# Reshaping a minibinder for a DUF3885 protein

The target is a DUF3885 domain-containing protein from Rhodobacterales.

Target sequence: MKTIFTSIQDQFGVRELPPSLFHAFDNALRFDLGGKESYIHFPMRRFSQAYERACTIAHAHFEDSSEIYLLLSSYGLEQPSKKRLNHIEFCGIERSDVQYVGRTAQHDEEHMAEFGCDQFRHWDIVKVNDKRSISDIMWLCIASEMIIEPAFHSTKAYLVDAKNCLILHAYDDRGLDVVSLNKAKLSELFIKFNKWLLEYDLARMNAMFAPDD

Starting minibinder: RRRRFDDIDDEFIFELIDQFRNRFGGDDDDDDYIIYLLRFAIRELFREDFNEGDFDRLREDIREVLKEYFGDDDDDDDEDLFDFLERIRDFLFA

All structures and binding outcomes here are computed predictions, not laboratory measurements.

## Candidate 1

Q: What do the binder substitutions Asp32 to Val, Arg39 to Tyr, Phe40 to Tyr and Arg87 to Asn do to the interaction?

A: They are predicted to loosen it greatly. In the starting binder, Arg39 on helix 2 forms a salt bridge with target Glu145, Phe40 rests against target Tyr39 and Ile40, and Arg87 hydrogen-bonds to the backbone of target Glu114. The candidate cannot be placed reliably, so the lost charge pair is only a suspect. The starting design remains the template, the best design so far.

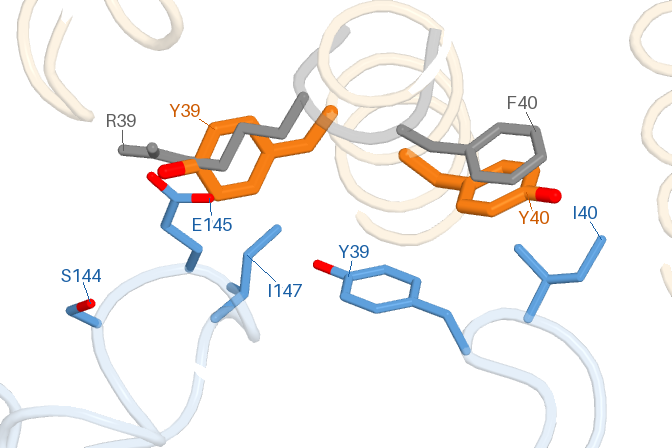
Arg39 to Tyr and Phe40 to Tyr, with old side chains gray, new ones orange, and target residues including Tyr39, Ile40 and Glu145 blue. The close-ups each come from a single predicted structure, whose polar contacts are dashed; a bond that most other predictions lack is treated as absent in the text.

## Candidate 2

Q: Do Asp7 to Gln, Tyr36 to Val and Phe40 to Ile give better affinity than the template has?

A: No, predicted affinity is far poorer, with no dependable binding geometry. Binder Tyr36 normally lies against target Tyr39, Ile40, Met146 and Ile147, and smaller branched residues at 36 and 40 may cover this hydrophobic patch poorly. Gln7 also removes the charge that pairs with target Arg30.

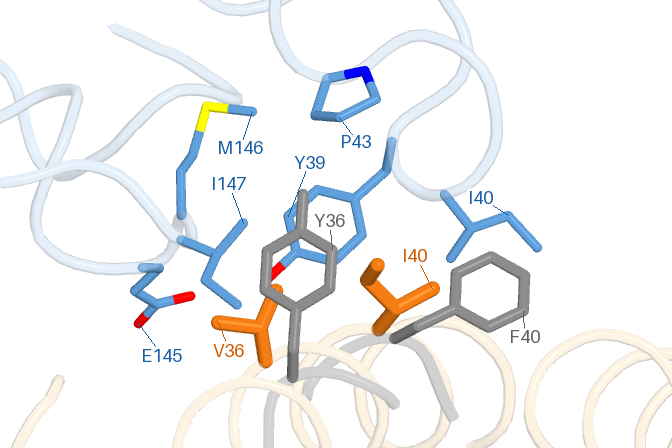
Tyr36 to Val and Phe40 to Ile, overlaid on the earlier pose, near target Tyr39, Ile40 and Ile147.

## Candidate 3

Q: Do Asp6 to Pro, Glu11 to Gln and Asp49 to Glu leave the design binding better or worse than the template?

A: Better, in the prediction. In the binder's opening loop, Pro6 meets target Arg30 and Leu198, where Asp6 had no lasting contact. On helix 1, Gln11 gives up a salt bridge to target Arg121 but keeps target Tyr75 and Gln106 and adds Gln119. Binder Glu49 has no regular partner. The new packing may outweigh the lost charge pair, and all three substitutions enter the template.

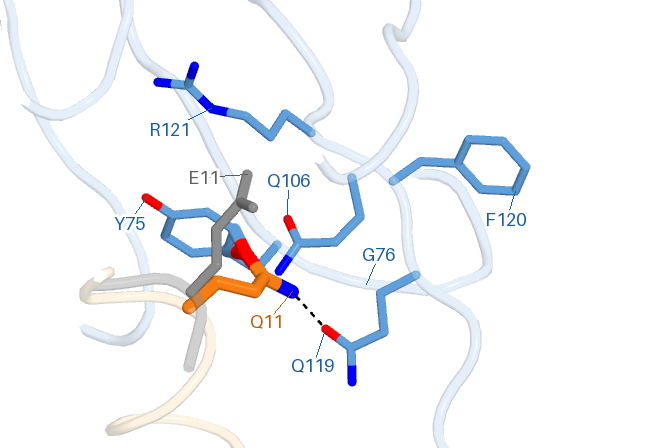
Glu11 to Gln among target Tyr75, Gln106, Gln119 and Arg121.

## Candidate 4

Q: How do Arg39 to Tyr, Glu48 to Met and Phe91 to Tyr affect the interaction?

A: The modelled interaction loosens sharply. In the template, Arg39 touches target Glu145, Glu48 hydrogen-bonds to target Tyr200, and Phe91 on helix 4 sits against target His111, Glu114 and Phe115. Removing a positive charge beside Glu145 could be costly, but no trustworthy complex emerges to show it.

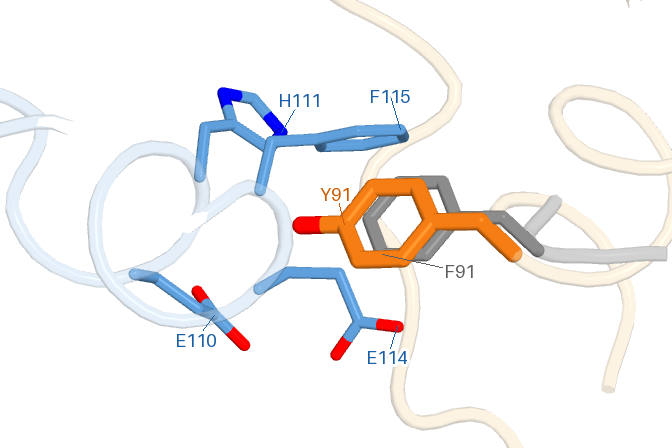
Phe91 to Tyr, overlaid on the earlier pose, near target His111, Glu114 and Phe115.

## Candidate 5

Q: Does affinity improve with Pro6 to His and Arg43 to Asp?

A: No, computed affinity is much poorer, and the binder's placement becomes uncertain. Arg43 on binder helix 2 forms salt bridges with target Glu145 and Asp173, despite nearby target Arg46 and Arg174. Aspartate would plausibly repel those acids, although replacing binder Pro6 may also contribute.

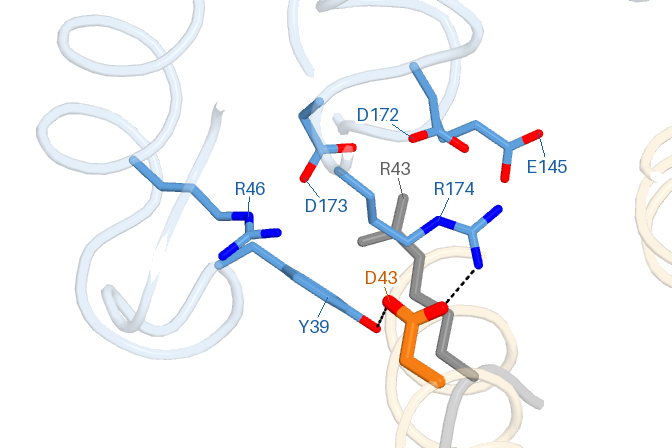
Arg43 to Asp near target Arg46, Glu145, Asp173 and Arg174.

## Candidate 6

Q: Is binding better or worse with Asp7 to Gln, Asp10 to Ile, Phe14 to Ile and Tyr36 to Phe?

A: Far worse, by prediction. The binder loses the acids that pair with target Arg30 and Lys156, along with the ring lying against target Tyr75. Binder Phe36 also lacks the hydroxyl that probably bonds to the backbone of target Tyr39. No convincing pose is found, and these losses cannot be separated.

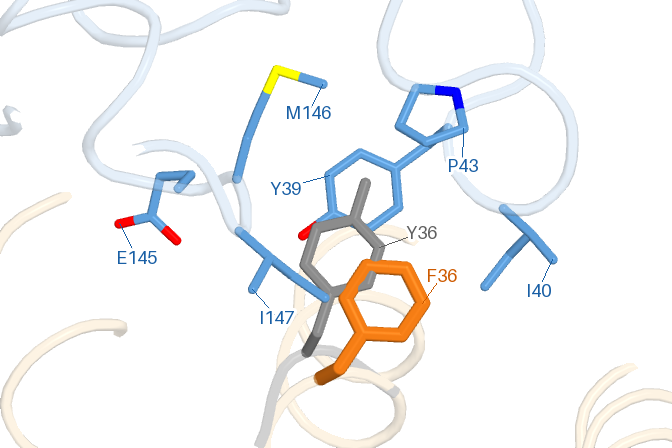
Tyr36 to Phe beside target Tyr39, Ile40, Met146 and Ile147.

## Candidate 7

Q: What happens to the interaction with Arg3 to Met, Phe5 to Tyr and Tyr36 to Leu?

A: It is expected to loosen. Binder Leu36 still reaches target Tyr39 and Ile147, but loses Ile40, Met146 and the backbone hydrogen bond. Met3 drops a salt bridge to target Asp108. Tyr5 gains a hydrogen bond to target Glu145, apparently too little to compensate.

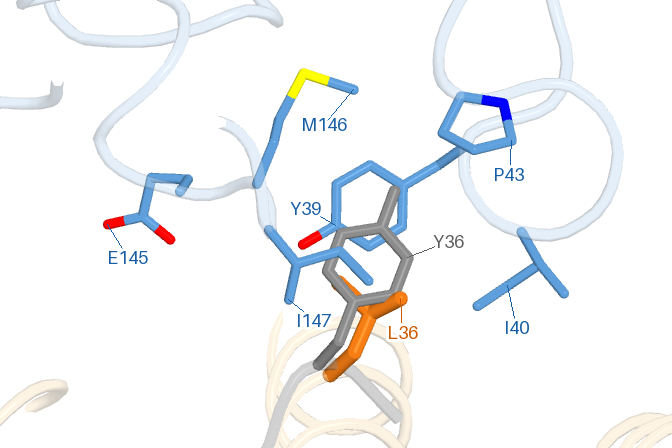
Tyr36 to Leu with target Tyr39, Ile40, Met146 and Ile147.

## Candidate 8

Q: Do Gln11 to Ser, Arg39 to His and Arg43 to Asn raise affinity above the template's?

A: No, predicted affinity falls steeply, and the model cannot settle on a complex. Shorter, largely neutral residues replace the arginines facing target Glu145 and Asp173, likely sacrificing both reach and attraction. Binder Ser11 may also be too short to preserve packing against target Tyr75.

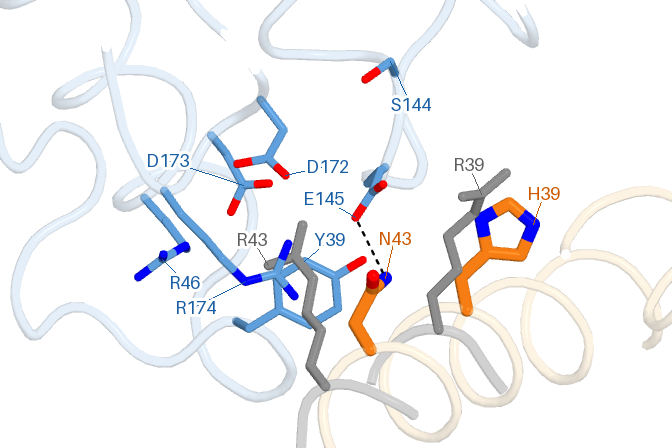
Arg43 to Asn and Arg39 to His near target Glu145, Asp173 and Arg174.

## Candidate 9

Q: With Phe14 to Ile, Tyr36 to Gln, Arg39 to Met and Phe40 to Leu, does the design bind the target better or worse than the template does?

A: Much worse, according to the model. Binder helix 2 gives up its rings against target Tyr39 and Ile40, plus a positive charge beside target Glu145. That could undermine this whole face, though the candidate's pose is too doubtful to confirm it.

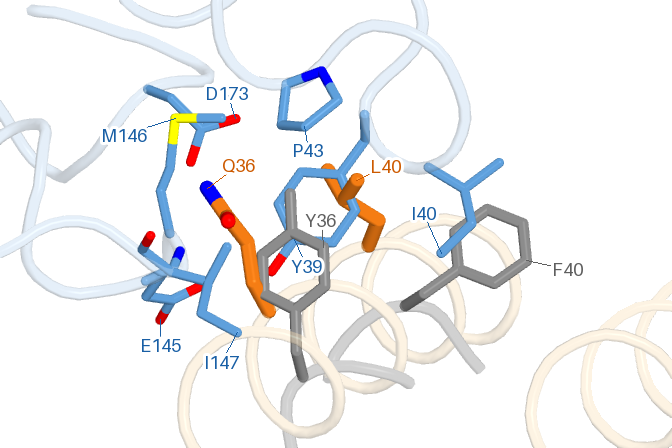
Tyr36 to Gln and Phe40 to Leu, overlaid on the earlier pose, near target Tyr39, Ile40 and Met146.

## Candidate 10

Q: What do Gln19 to Tyr and Val65 to Asn do to the interaction?

A: Nothing notable; the predicted interaction holds. On binder helix 1, Tyr19 stays against target Phe115, trading a hydrogen bond to its backbone for contact with target Cys117. On helix 3, Asn65 only grazes target Ile40, where valine packed. Gains and losses may cancel, and the template is unchanged.

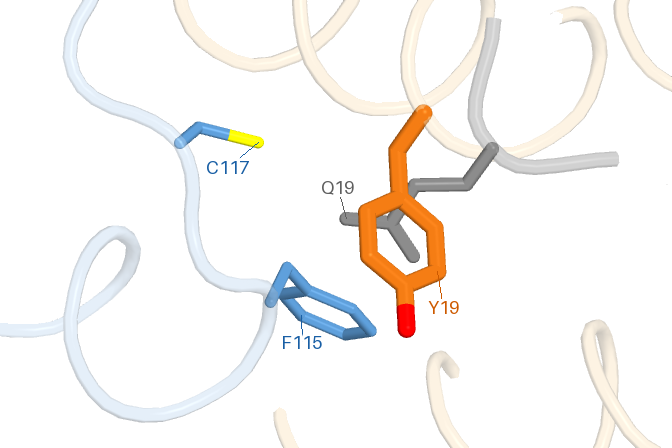
Gln19 to Tyr beside target Phe115 and Cys117.

## Candidate 11

Q: Do Glu48 to Trp and Phe91 to Ser deliver better affinity?

A: No, computed affinity is about equal. The binder shifts, Trp48 leans on target Tyr200 in place of a hydrogen bond, and Ser91 lets go of target His111, Glu114 and Phe115. Neither original side chain looks essential, which points suspicion toward the Arg39 substitution in candidate 4. The template stays.

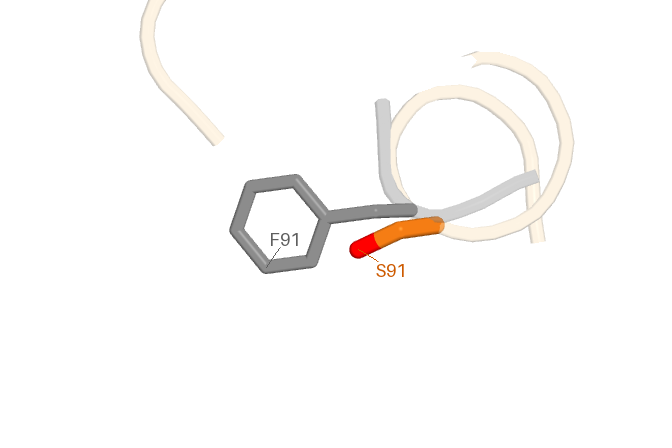
Phe91 to Ser, with the old binder overlaid on the new pose and no target residue near enough to draw.

## Candidate 12

Q: Is binding better or worse after Phe5 to His, Asp7 to Pro and Tyr36 to Arg?

A: It is predicted to be far worse, with no credible bound arrangement. Binder Arg36 would bring a charge to the hydrophobic patch around target Ile40 and Ile147. In the loop, Pro7 cannot reproduce aspartate's bonds to target His23 and Arg30, and His5 alters the ring against target Arg174. Any of these could matter.

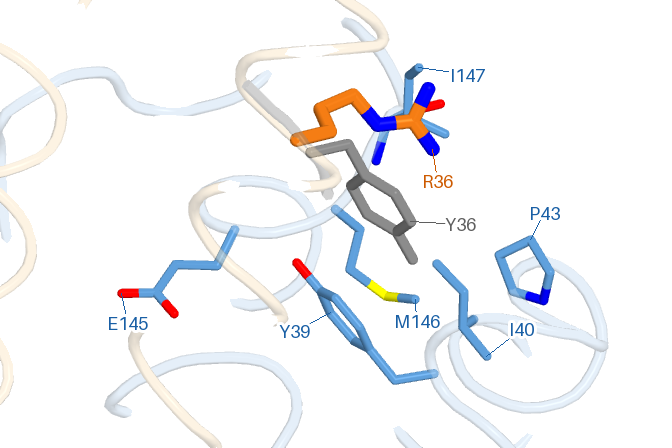
Tyr36 to Arg, overlaid on the earlier pose, near target Tyr39, Ile40 and Ile147.

## Candidate 13

Q: How does the interaction respond to Asp10 to Ser and Phe14 to Asp?

A: It tightens in the model. On binder helix 1, Asp10 pairs with target Lys156 but sits near the target's acidic Glu145 and Asp172. Neutral Ser10 hydrogen-bonds to that lysine, plausibly keeping a partner while easing repulsion. Asp14 replaces ring packing with a hydrogen bond to target Tyr75. The pose shifts, and the backbone of binder Ile8 gains a hydrogen bond to target Arg174. Both substitutions join the template.

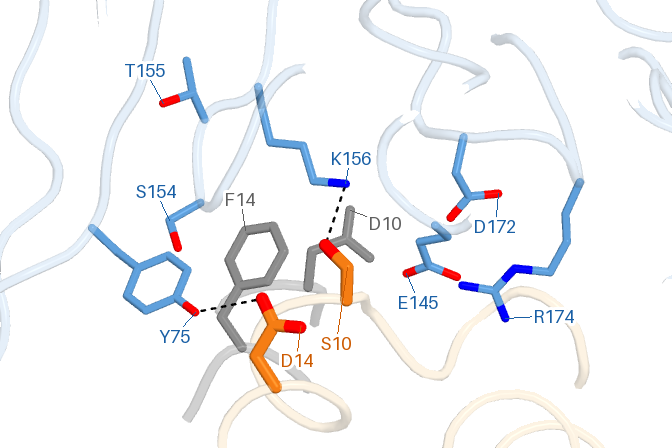
Asp10 to Ser and Phe14 to Asp among target Tyr75, Glu145, Lys156 and Asp172.

## Candidate 14

Q: Do Arg1 to Tyr and Phe40 to Gln improve on the template's affinity?

A: No, expected affinity is poorer. Binder Gln40 keeps target Tyr39 and hydrogen-bonds to the backbone of target Glu145, but loses target Ile40. The bond from binder Ile8 to target Arg174 also disappears. Position 1 has no persistent contact either way, so losing the ring at 40 is the likelier cause.

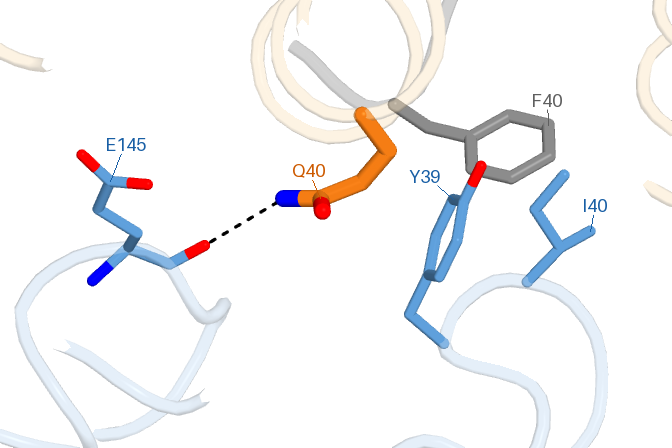
Phe40 to Gln beside target Tyr39, Ile40 and Glu145.

## Candidate 15

Q: Do Asp7 to Leu, Phe12 to Ile, Tyr36 to Trp and Asp61 to Leu leave the design binding better or worse than the template?

A: Better, as computed. Binder Trp36 hydrogen-bonds to target Tyr39, retains Met146 and Ile147, and extends to Ile40 and Pro43, suggesting that the larger ring covers this patch more fully. With the pose shifted, Leu7 exchanges a salt bridge to target Arg30 for packing against target Tyr171 and Arg174. Ile12 touches target Met112 as well as Phe115, while Leu61 only brushes target His41. The credit cannot be divided, and all four are carried forward.

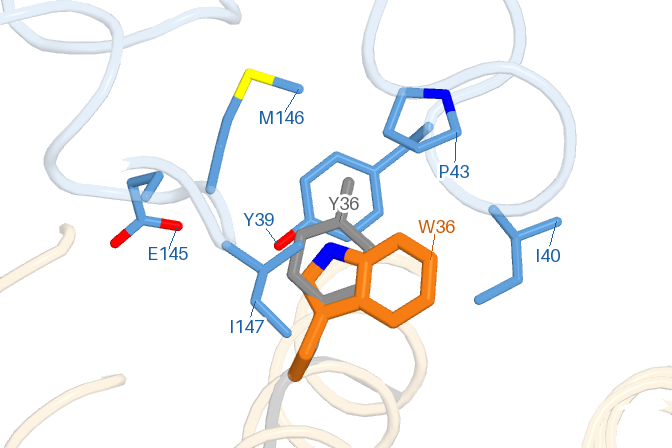
Tyr36 to Trp with target Tyr39, Ile40, Pro43, Met146 and Ile147.

## What this target wants

Candidate 15 is the best design overall, with far better predicted binding than the start. It also carries the substitutions from candidates 3 and 13.

Final sequence: RRRRFPLIDSQIIDELIDQFRNRFGGDDDDDDYIIWLLRFAIRELFREEFNEGDFDRLRELIREVLKEYFGDDDDDDDEDLFDFLERIRDFLFA

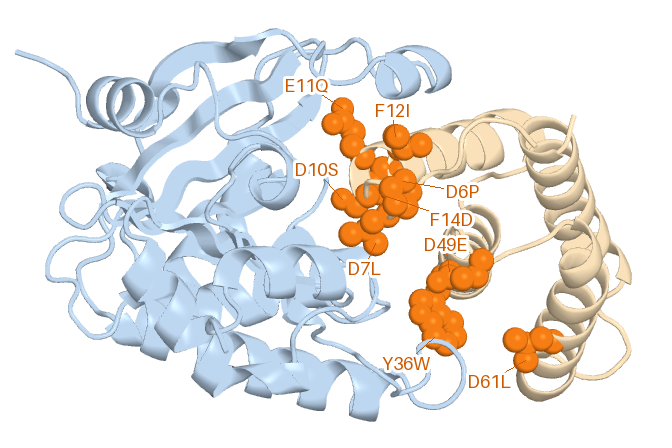
The final complex, with the target pale blue, the binder pale orange, and side chains that differ from the start as orange spheres.

The predictions favor a binder helix 2 that combines aromatic rings with positive charge. Trp36 and Phe40 cover the hydrophobic patch around target Tyr39 and Ile40, and position 36 seems to prefer a large ring that can also hydrogen-bond. Binder Arg39 and Arg43 pair with target Glu145, with Arg43 also reaching target Asp173.

On binder helix 1, the favored pattern is a small, neutral Ser10 toward target Lys156, polar Gln11 and Asp14 toward target Gln106 and Tyr75, and hydrophobic Ile12 and Leu16 against target Phe115. In the preceding loop, Leu7 adds packing and Asp9 pairs with target Lys156. Binder positions 19, 48, 65 and 91 appear more forgiving.

The predictions argue against removing the binder's charge at 39 or 43, replacing Phe40, or putting a smaller or charged residue at 36. Every candidate with such a substitution fares worse, although each also carries other changes, so these preferences remain inferences.